# Editing a minibinder against a DUF1844 protein

The surface this binder covers is mostly helical, with methionines, leucines and a tryptophan set among glutamines and acidic side chains, and loops at its edges. It belongs to a DUF1844 domain-containing protein from an Armatimonadota bacterium. All structures and outcomes here are model predictions, not experimental results.

Target sequence: MANEQQARPADVNEILMEMTQLMATMAWQKMGLQPDMATGQIHKDVQQAKTAVDVAAALAGFLEPQLDDDDRRQLRNMVSDLRINYVQQAGEGR

Starting binder, a 72-residue design with two helices: QFYRSSSITRLLRRFRERQYELLAEFIREAEGSGGEDAEERRRASERFLRHLFFTGRIIEKFAARSAEAEEQ

Computed backbone of the complex, before any changes:
């Protein structure tokens, strides 16, 4: 029997933040700046990186109204950092 | 493994832990290398760690809010 002592209903914003974290992580991996989660090796793919950055940014947009000013600013900075690094890696991959 | 997961957030947390493990190995490998490429990887890894820490902190804030609402 599984241990469920601390199970509770999933919160939409908690899940949304998890999905944002996952997409941001995938973006770093597809930029070639972190190893691929499945293989542990670098597999740069700037087309997939762009998709991951765009999805992370979109998900982050839904989270912003739920955050205080400081956290909202940090989230915006994270998205900006993803976009800047994407542009750099997409230009270097030529 | 587990008999079954009690929440999707627990599963997502385990994926994040896997990413920390891969990151640690990646940094150790890069430290054996010199030059501009190794330094770029270290800086990128540092930014990635900041993103993981920040997003993890926000996830926990939402988890705490949900637990408080349930107690009402």
């Amino acid at each position: 029997m599984a241990n469920e002592q601390q199970a509770r209903p999933a919160d939409v914003n908690e899940i949304l933040m998890e999905m944002t974290q996952l997409m941001a992580t995938m973006a770093w991996q597809k930029m070639g700046l972190q190893p691929d989660m499945a293989t542990g090796q670098i597999h740069k793919d700037v087309q997939q990186a762009k998709t991951a950055v765009d999805v992370a940014a979109a998900l982050a947009g839904f989270l912003e109204p739920q955050l205080d000013d400081d956290d909202r600013r940090q989230l915006r900075n994270m998205v900006s950092d993803l976009r800047i690094n994407y542009v750099q890696q997409a230009g270097e991959g030529r | 493994q587990f008999y079954r997961s009690s929440s999707i957030t627990r599963l997502l947390r385990r994926f994040r832990e896997r990413q920390y493990e891969l990151l640690a190995e990646f940094i150790r490998e890069a430290e054996g290398s010199g030059g501009e490429d190794a330094e770029e990887r270290r800086r990128a890894s540092e930014r990635f760690l900041r993103h993981l820490f920040f997003t993890g902190r926000i996830i926990e804030k939402f988890a705490a809010r949900s637990a408080e609402a349930e107690e009402q």

Each mutant is made from the best design so far, the incumbent, and compared with it. Target residues are marked as such; all others are the binder's.

## F48Y and H51Q

Problem: How does the starting design fare with F48Y and H51Q in helix 2?

Solution: The mutant comes out ahead in the prediction and becomes the incumbent. Y48 keeps the ring packing on target T25, W28 and Q34 and adds a hydrogen bond to T25. Q51 loses histidine's contacts with target D81 and L82 but hydrogen-bonds to target Q21 as well as W28. Better polar pairing may explain the gain, though neither edit is isolated.

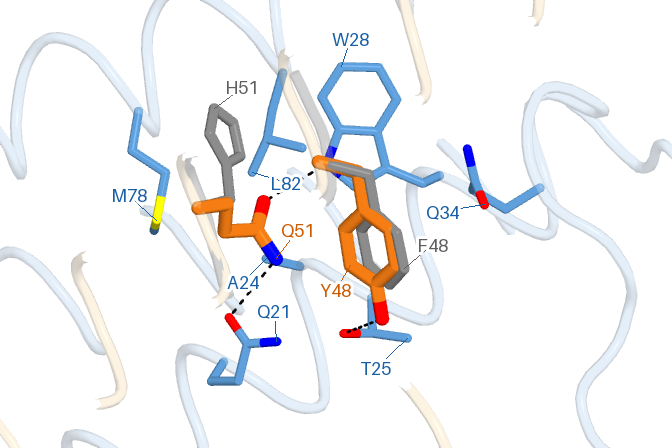
H51Q and F48Y near target Q21, T25 and W28, with old side chains gray, new ones orange and target residues blue. Throughout, dashed lines are the polar contacts of just the one model drawn; only those that persist from model to model count as bonds in the text.

## F2D and R41A

Problem: What follows from F2D in the N-terminal loop and R41A in helix 2?

Solution: The pair is predicted to be neutral, and the incumbent stays. F2 only grazes target Q6 and A7, and R41 the target loop around Q34, so there is probably little to lose.

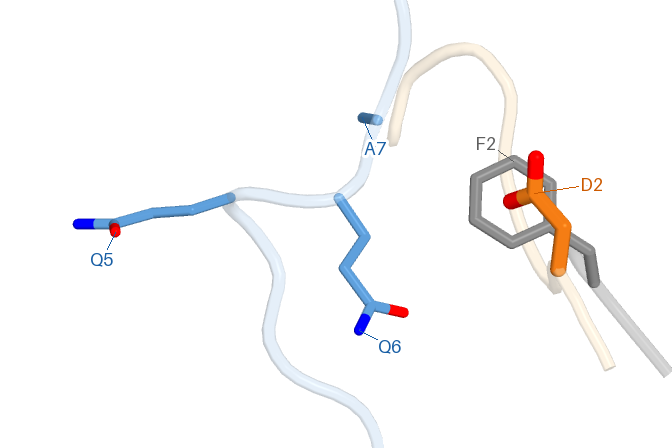
F2D beside target Q5, Q6 and A7.

## R4Q, F54I and I59E

Problem: Does R4Q in the loop, with F54I and I59E in helix 2, help?

Solution: This mutant is expected to be a much weaker binder. F54 lies against target D71, Q74 and L75, while isoleucine reaches only Q74. E59 puts a negative charge beside target E18. Lost packing and repulsion are both plausible causes; position 4 has no steady contact either way.

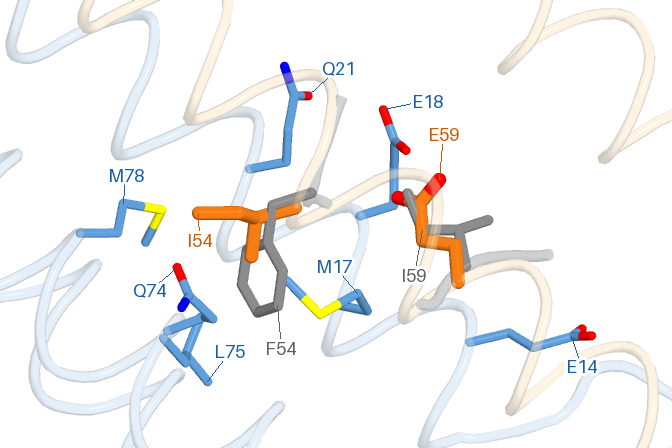
I59E and F54I with target M17, E18, Q74 and L75.

## F54H and F62T

Problem: What happens when helix 2 takes F54H and F62T?

Solution: Predicted binding is greatly diminished. H54 keeps only target Q74. T62 holds target N13 and E14 but loses L63, Q66 and L67. Both replacements are smaller and more polar, probably a poor match for these leucine-bearing patches.

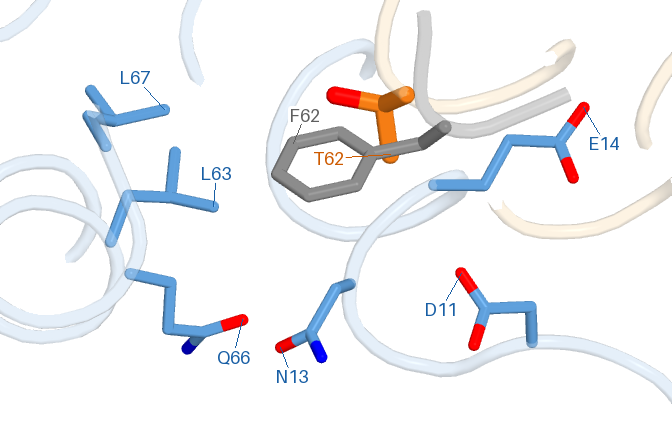
F62T among target N13, E14, L63, Q66 and L67.

## F54L and R57H

Problem: How do the helix 2 edits F54L and R57H compare with the incumbent?

Solution: They come out far behind in the prediction. Leucine also reaches only target Q74, and H57 reduces a salt bridge with target D71 to a hydrogen bond. The shared loss suggests that position 54 needs phenylalanine's broad nonpolar ring, although it never changes alone.

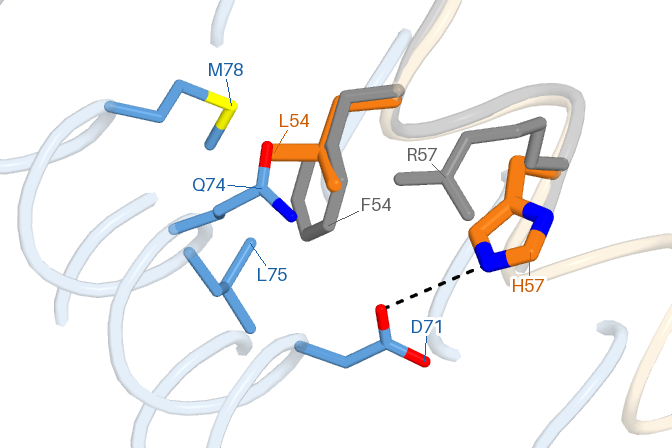
F54L and R57H near target D71, Q74 and L75.

## R47I and F62L

Problem: What do R47I and F62L do in helix 2?

Solution: Together they are predicted to be harmless, and the incumbent stands. I47 still packs on target W28 and D81, without arginine's salt bridge. L62 gives up the same contacts as threonine, which suggests that F54H drove much of that earlier loss.

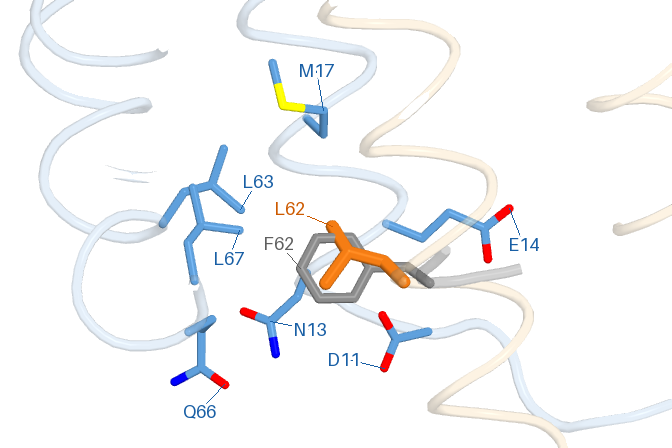
F62L with target N13, E14, L63 and L67.

## R47E and T55N

Problem: And if helix 2 receives R47E and T55N?

Solution: The combination is predicted to be deleterious. E47 gains a hydrogen bond to target N85 but places like charge near target D81. Since N55 preserves threonine's contacts with target M17 and Q21, repulsion is the likelier cause.

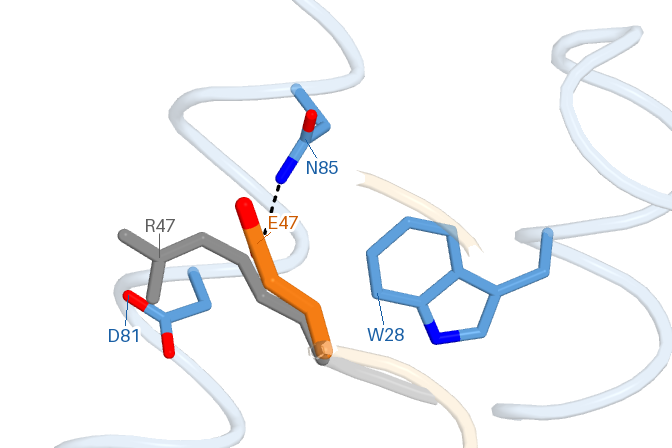
R47E near target W28, D81 and N85.

## S7P

Problem: Does S7P, early in helix 1, matter?

Solution: The edit is predicted to be neutral and is not kept. Neither residue steadily contacts the target, and proline is often tolerated near the start of a helix.

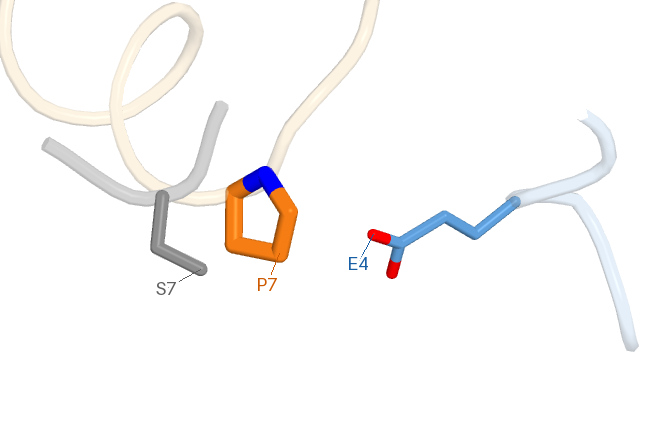
S7P with target E4.

## L22I and F62Y

Problem: What comes of L22I in helix 1 with F62Y in helix 2?

Solution: The mutant falls far behind in the prediction. L22 normally rests on target M37, and F62 on the patch around target L63. The mutant's placement is too uncertain to read new contacts, so the cause remains open.

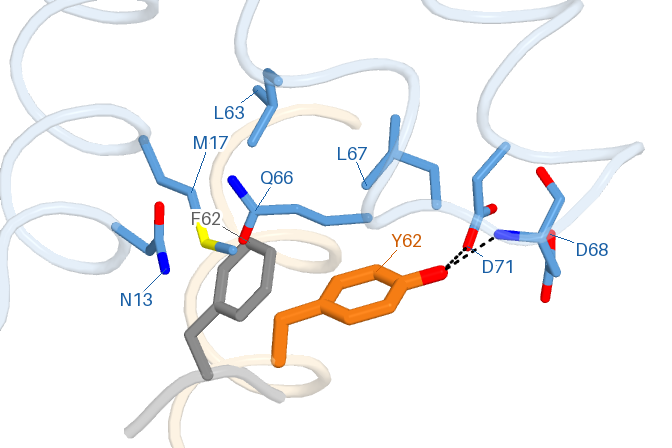
F62Y near target N13, L63, Q66 and L67.

## L12F

Problem: How does L12F in helix 1 fare?

Solution: It is predicted to boost binding, and the mutant becomes the incumbent. Leucine packs on target E18; phenylalanine keeps that contact and reaches target I15. This edit stands alone, and its benefit probably comes from covering more nonpolar surface.

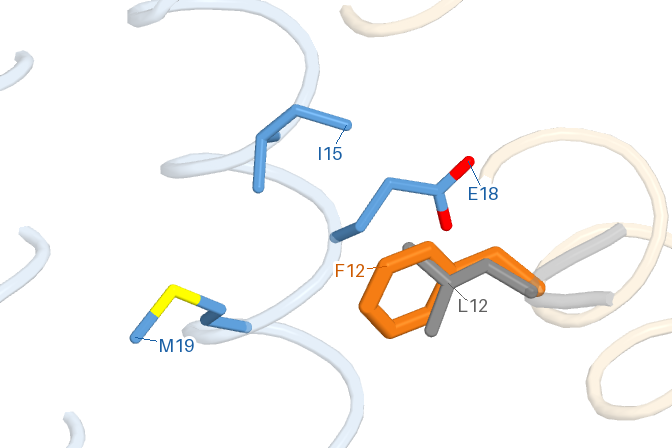
L12F against target I15, E18 and M19.

## T9S

Problem: What is the effect of T9S in helix 1?

Solution: Predicted binding is about unchanged, so the incumbent remains. Threonine brushes target E14 and I15, and serine only E14. The missing methyl group apparently contributes little.

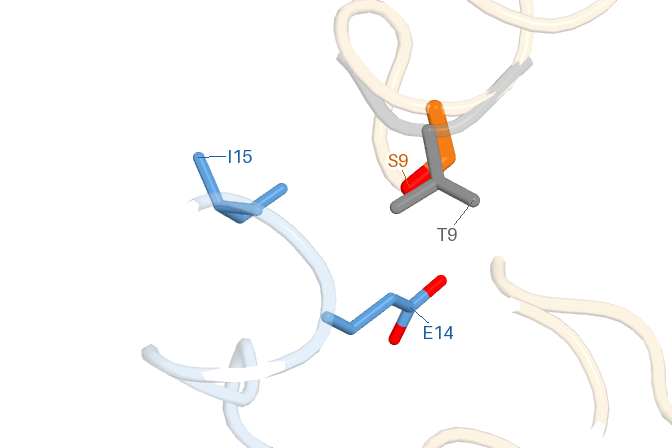
T9S beside target E14 and I15.

## S7P, T55S and F62L

Problem: What if S7P joins T55S and F62L in helix 2?

Solution: The mutant comes out level in the prediction and is set aside. P7 stays clear of the target. S55 loses target M17 but retains the hydrogen bond to target Q21, perhaps its more useful role. L62 again sheds target L63, Q66 and L67 without evident cost.

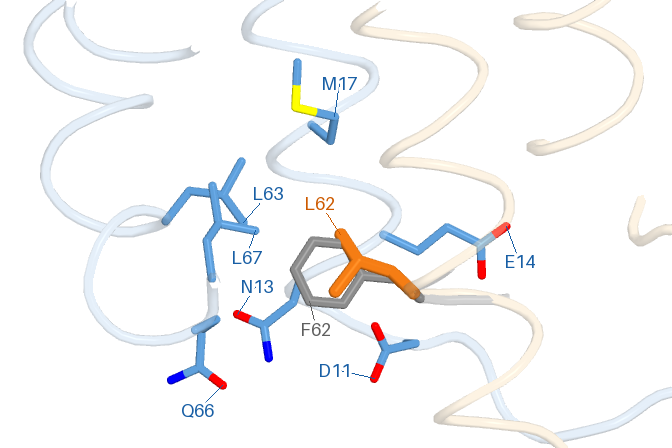
F62L near target N13, E14, Q66 and L67.

## R47K, Y48F and F62W

Problem: How does helix 2 take R47K, Y48F and F62W?

Solution: These edits are predicted to be harmless, and none is kept. K47 preserves the salt bridge to target D81. F48 loses the hydrogen bond to target T25, while W62 adds packing on target M17. The effects may be small or may cancel.

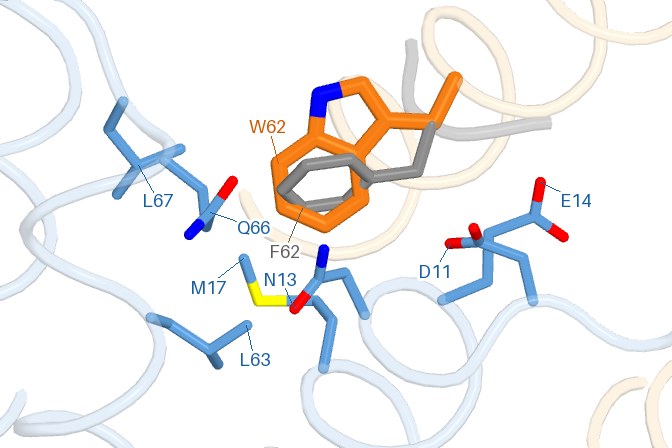
F62W with target M17, L63, Q66 and L67.

## Y3E and T9S

Problem: What does Y3E in the loop do alongside T9S?

Solution: The prediction is neutral, leaving the incumbent in place. E3 loses tyrosine's faint contact with target A7. S9 now hydrogen-bonds to target E14, but an exposed bond competes with water and may add little.

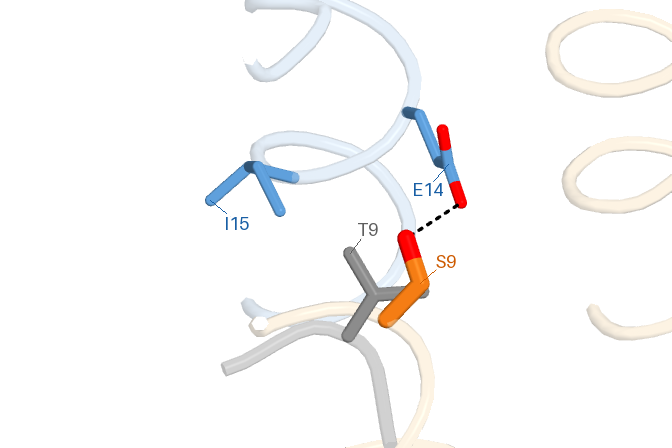
T9S near target E14 and I15.

## T55S and S66A

Problem: Where do T55S and S66A in helix 2 leave the design?

Solution: The mutant is expected to be a stronger binder, and both edits are carried forward. S55 again drops target M17 and keeps its bond to target Q21. A66 exchanges a hydrogen bond to target R8 for packing on target R8 and D11. Alanine's preference for helices may help, but the credit cannot be divided.

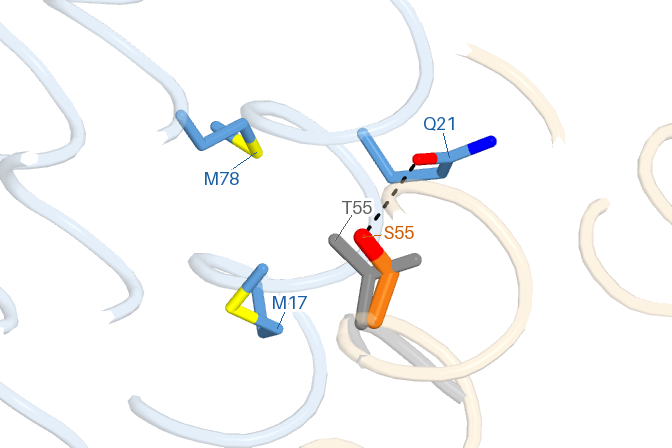
T55S among target M17, Q21 and M78.

## Y3Q and Y48F

Problem: What results from Y3Q in the loop and Y48F in helix 2?

Solution: The pair is predicted to be harmful. Y3 packs on target R8 in this incumbent, and glutamine loses that hold. F48 forfeits the bond to target T25. Y48F was tolerated in other company, so the loop contact may matter here.

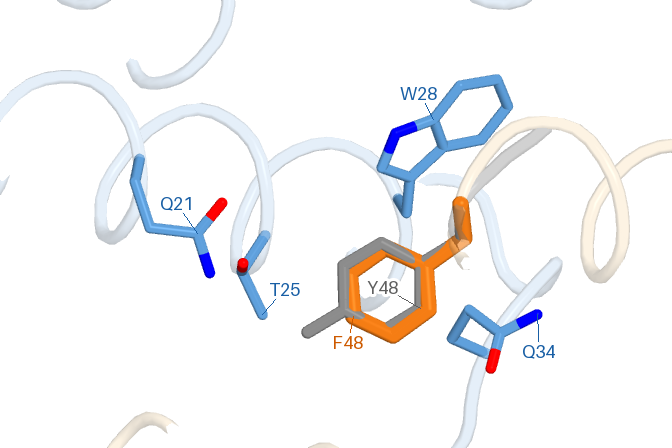
Y48F with target T25, W28 and Q34.

## F15V and L23K

Problem: How do F15V and L23K in helix 1 fare?

Solution: They are predicted to diminish binding sharply. F15 packs on target L22, T25 and M37, whereas valine scarcely reaches L22 and M37. Position 23 only skims target Q34 either way, making the lost ring the likelier explanation.

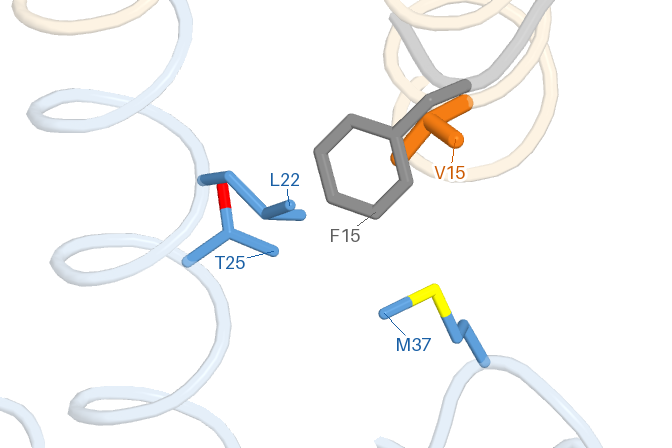
F15V facing target L22, T25 and M37.

## S7P, T9S and R47I

Problem: What happens when S7P, T9S and R47I are combined?

Solution: The combination is predicted to be beneficial and becomes the incumbent. P7 makes no steady contact, S9 hydrogen-bonds to target E14, and I47 packs on target W28 and D81 without the salt bridge. Elsewhere, R4 pairs backbones with target R8, and Q51 trades its bond to target Q21 for one to the backbone of target M78. Each edit appeared earlier in neutral mutants, so the gain may depend on the combination or the changed incumbent.

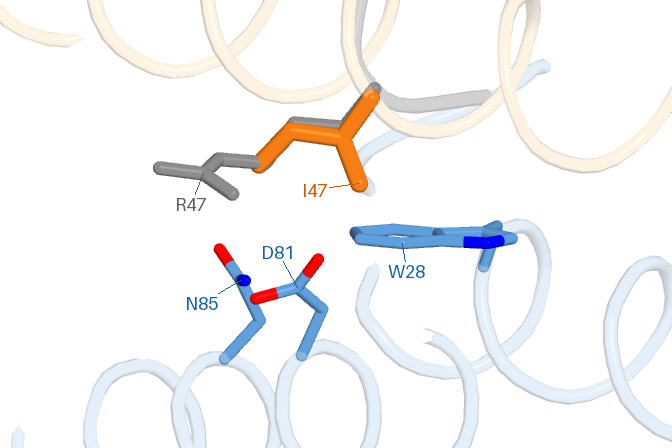
R47I near target W28, D81 and N85.

## L11E and R41A

Problem: What do L11E in helix 1 and R41A in helix 2 change?

Solution: The mutant ties in the prediction, and the incumbent stays. Position 11 has no steady target contact. A41 loses arginine's bond to the backbone of target G32 and its packing on target L33 and I42, so these edge contacts appear dispensable.

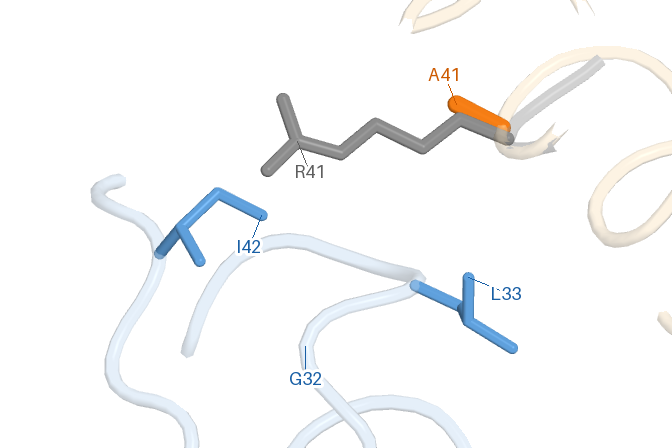
R41A beside target G32, L33 and I42.

## The overall best

The best design carries S7P, T9S, L12F, R47I, F48Y, H51Q, T55S and S66A. It comes out far ahead of the start in the prediction, with a confidently modelled interface.

Final sequence: QFYRSSPISRLFRRFRERQYELLAEFIREAEGSGGEDAEERRRASEIYLRQLFFSGRIIEKFAARAAEAEEQ

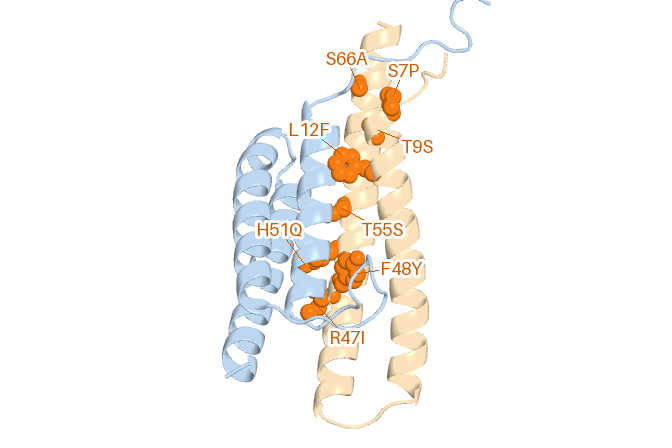
The final complex, with the target pale blue, the binder pale orange and side chains that differ from the start as orange spheres.

## What this target wants

The predictions favor broad nonpolar side chains on the binder: F12 against target I15, F54 by target L75 and, probably, F15 near target M37. Position 62 is more forgiving, accepting phenylalanine, leucine or tryptophan. F26 covers the target loop around L33, though it is never edited.

Around target W28, they favor isoleucine at 47, where a positive charge is optional, with Y48 and Q51 supplying packing and hydrogen bonds. Serine at 55, bonded to target Q21, does well alongside alanine at 66.

They disfavor acids at 47 and 59, which face target D81 and E18, smaller side chains at 15 and 54, and L22I paired with F62Y. These cautions all come from combined edits, so the blame on any one position remains an inference.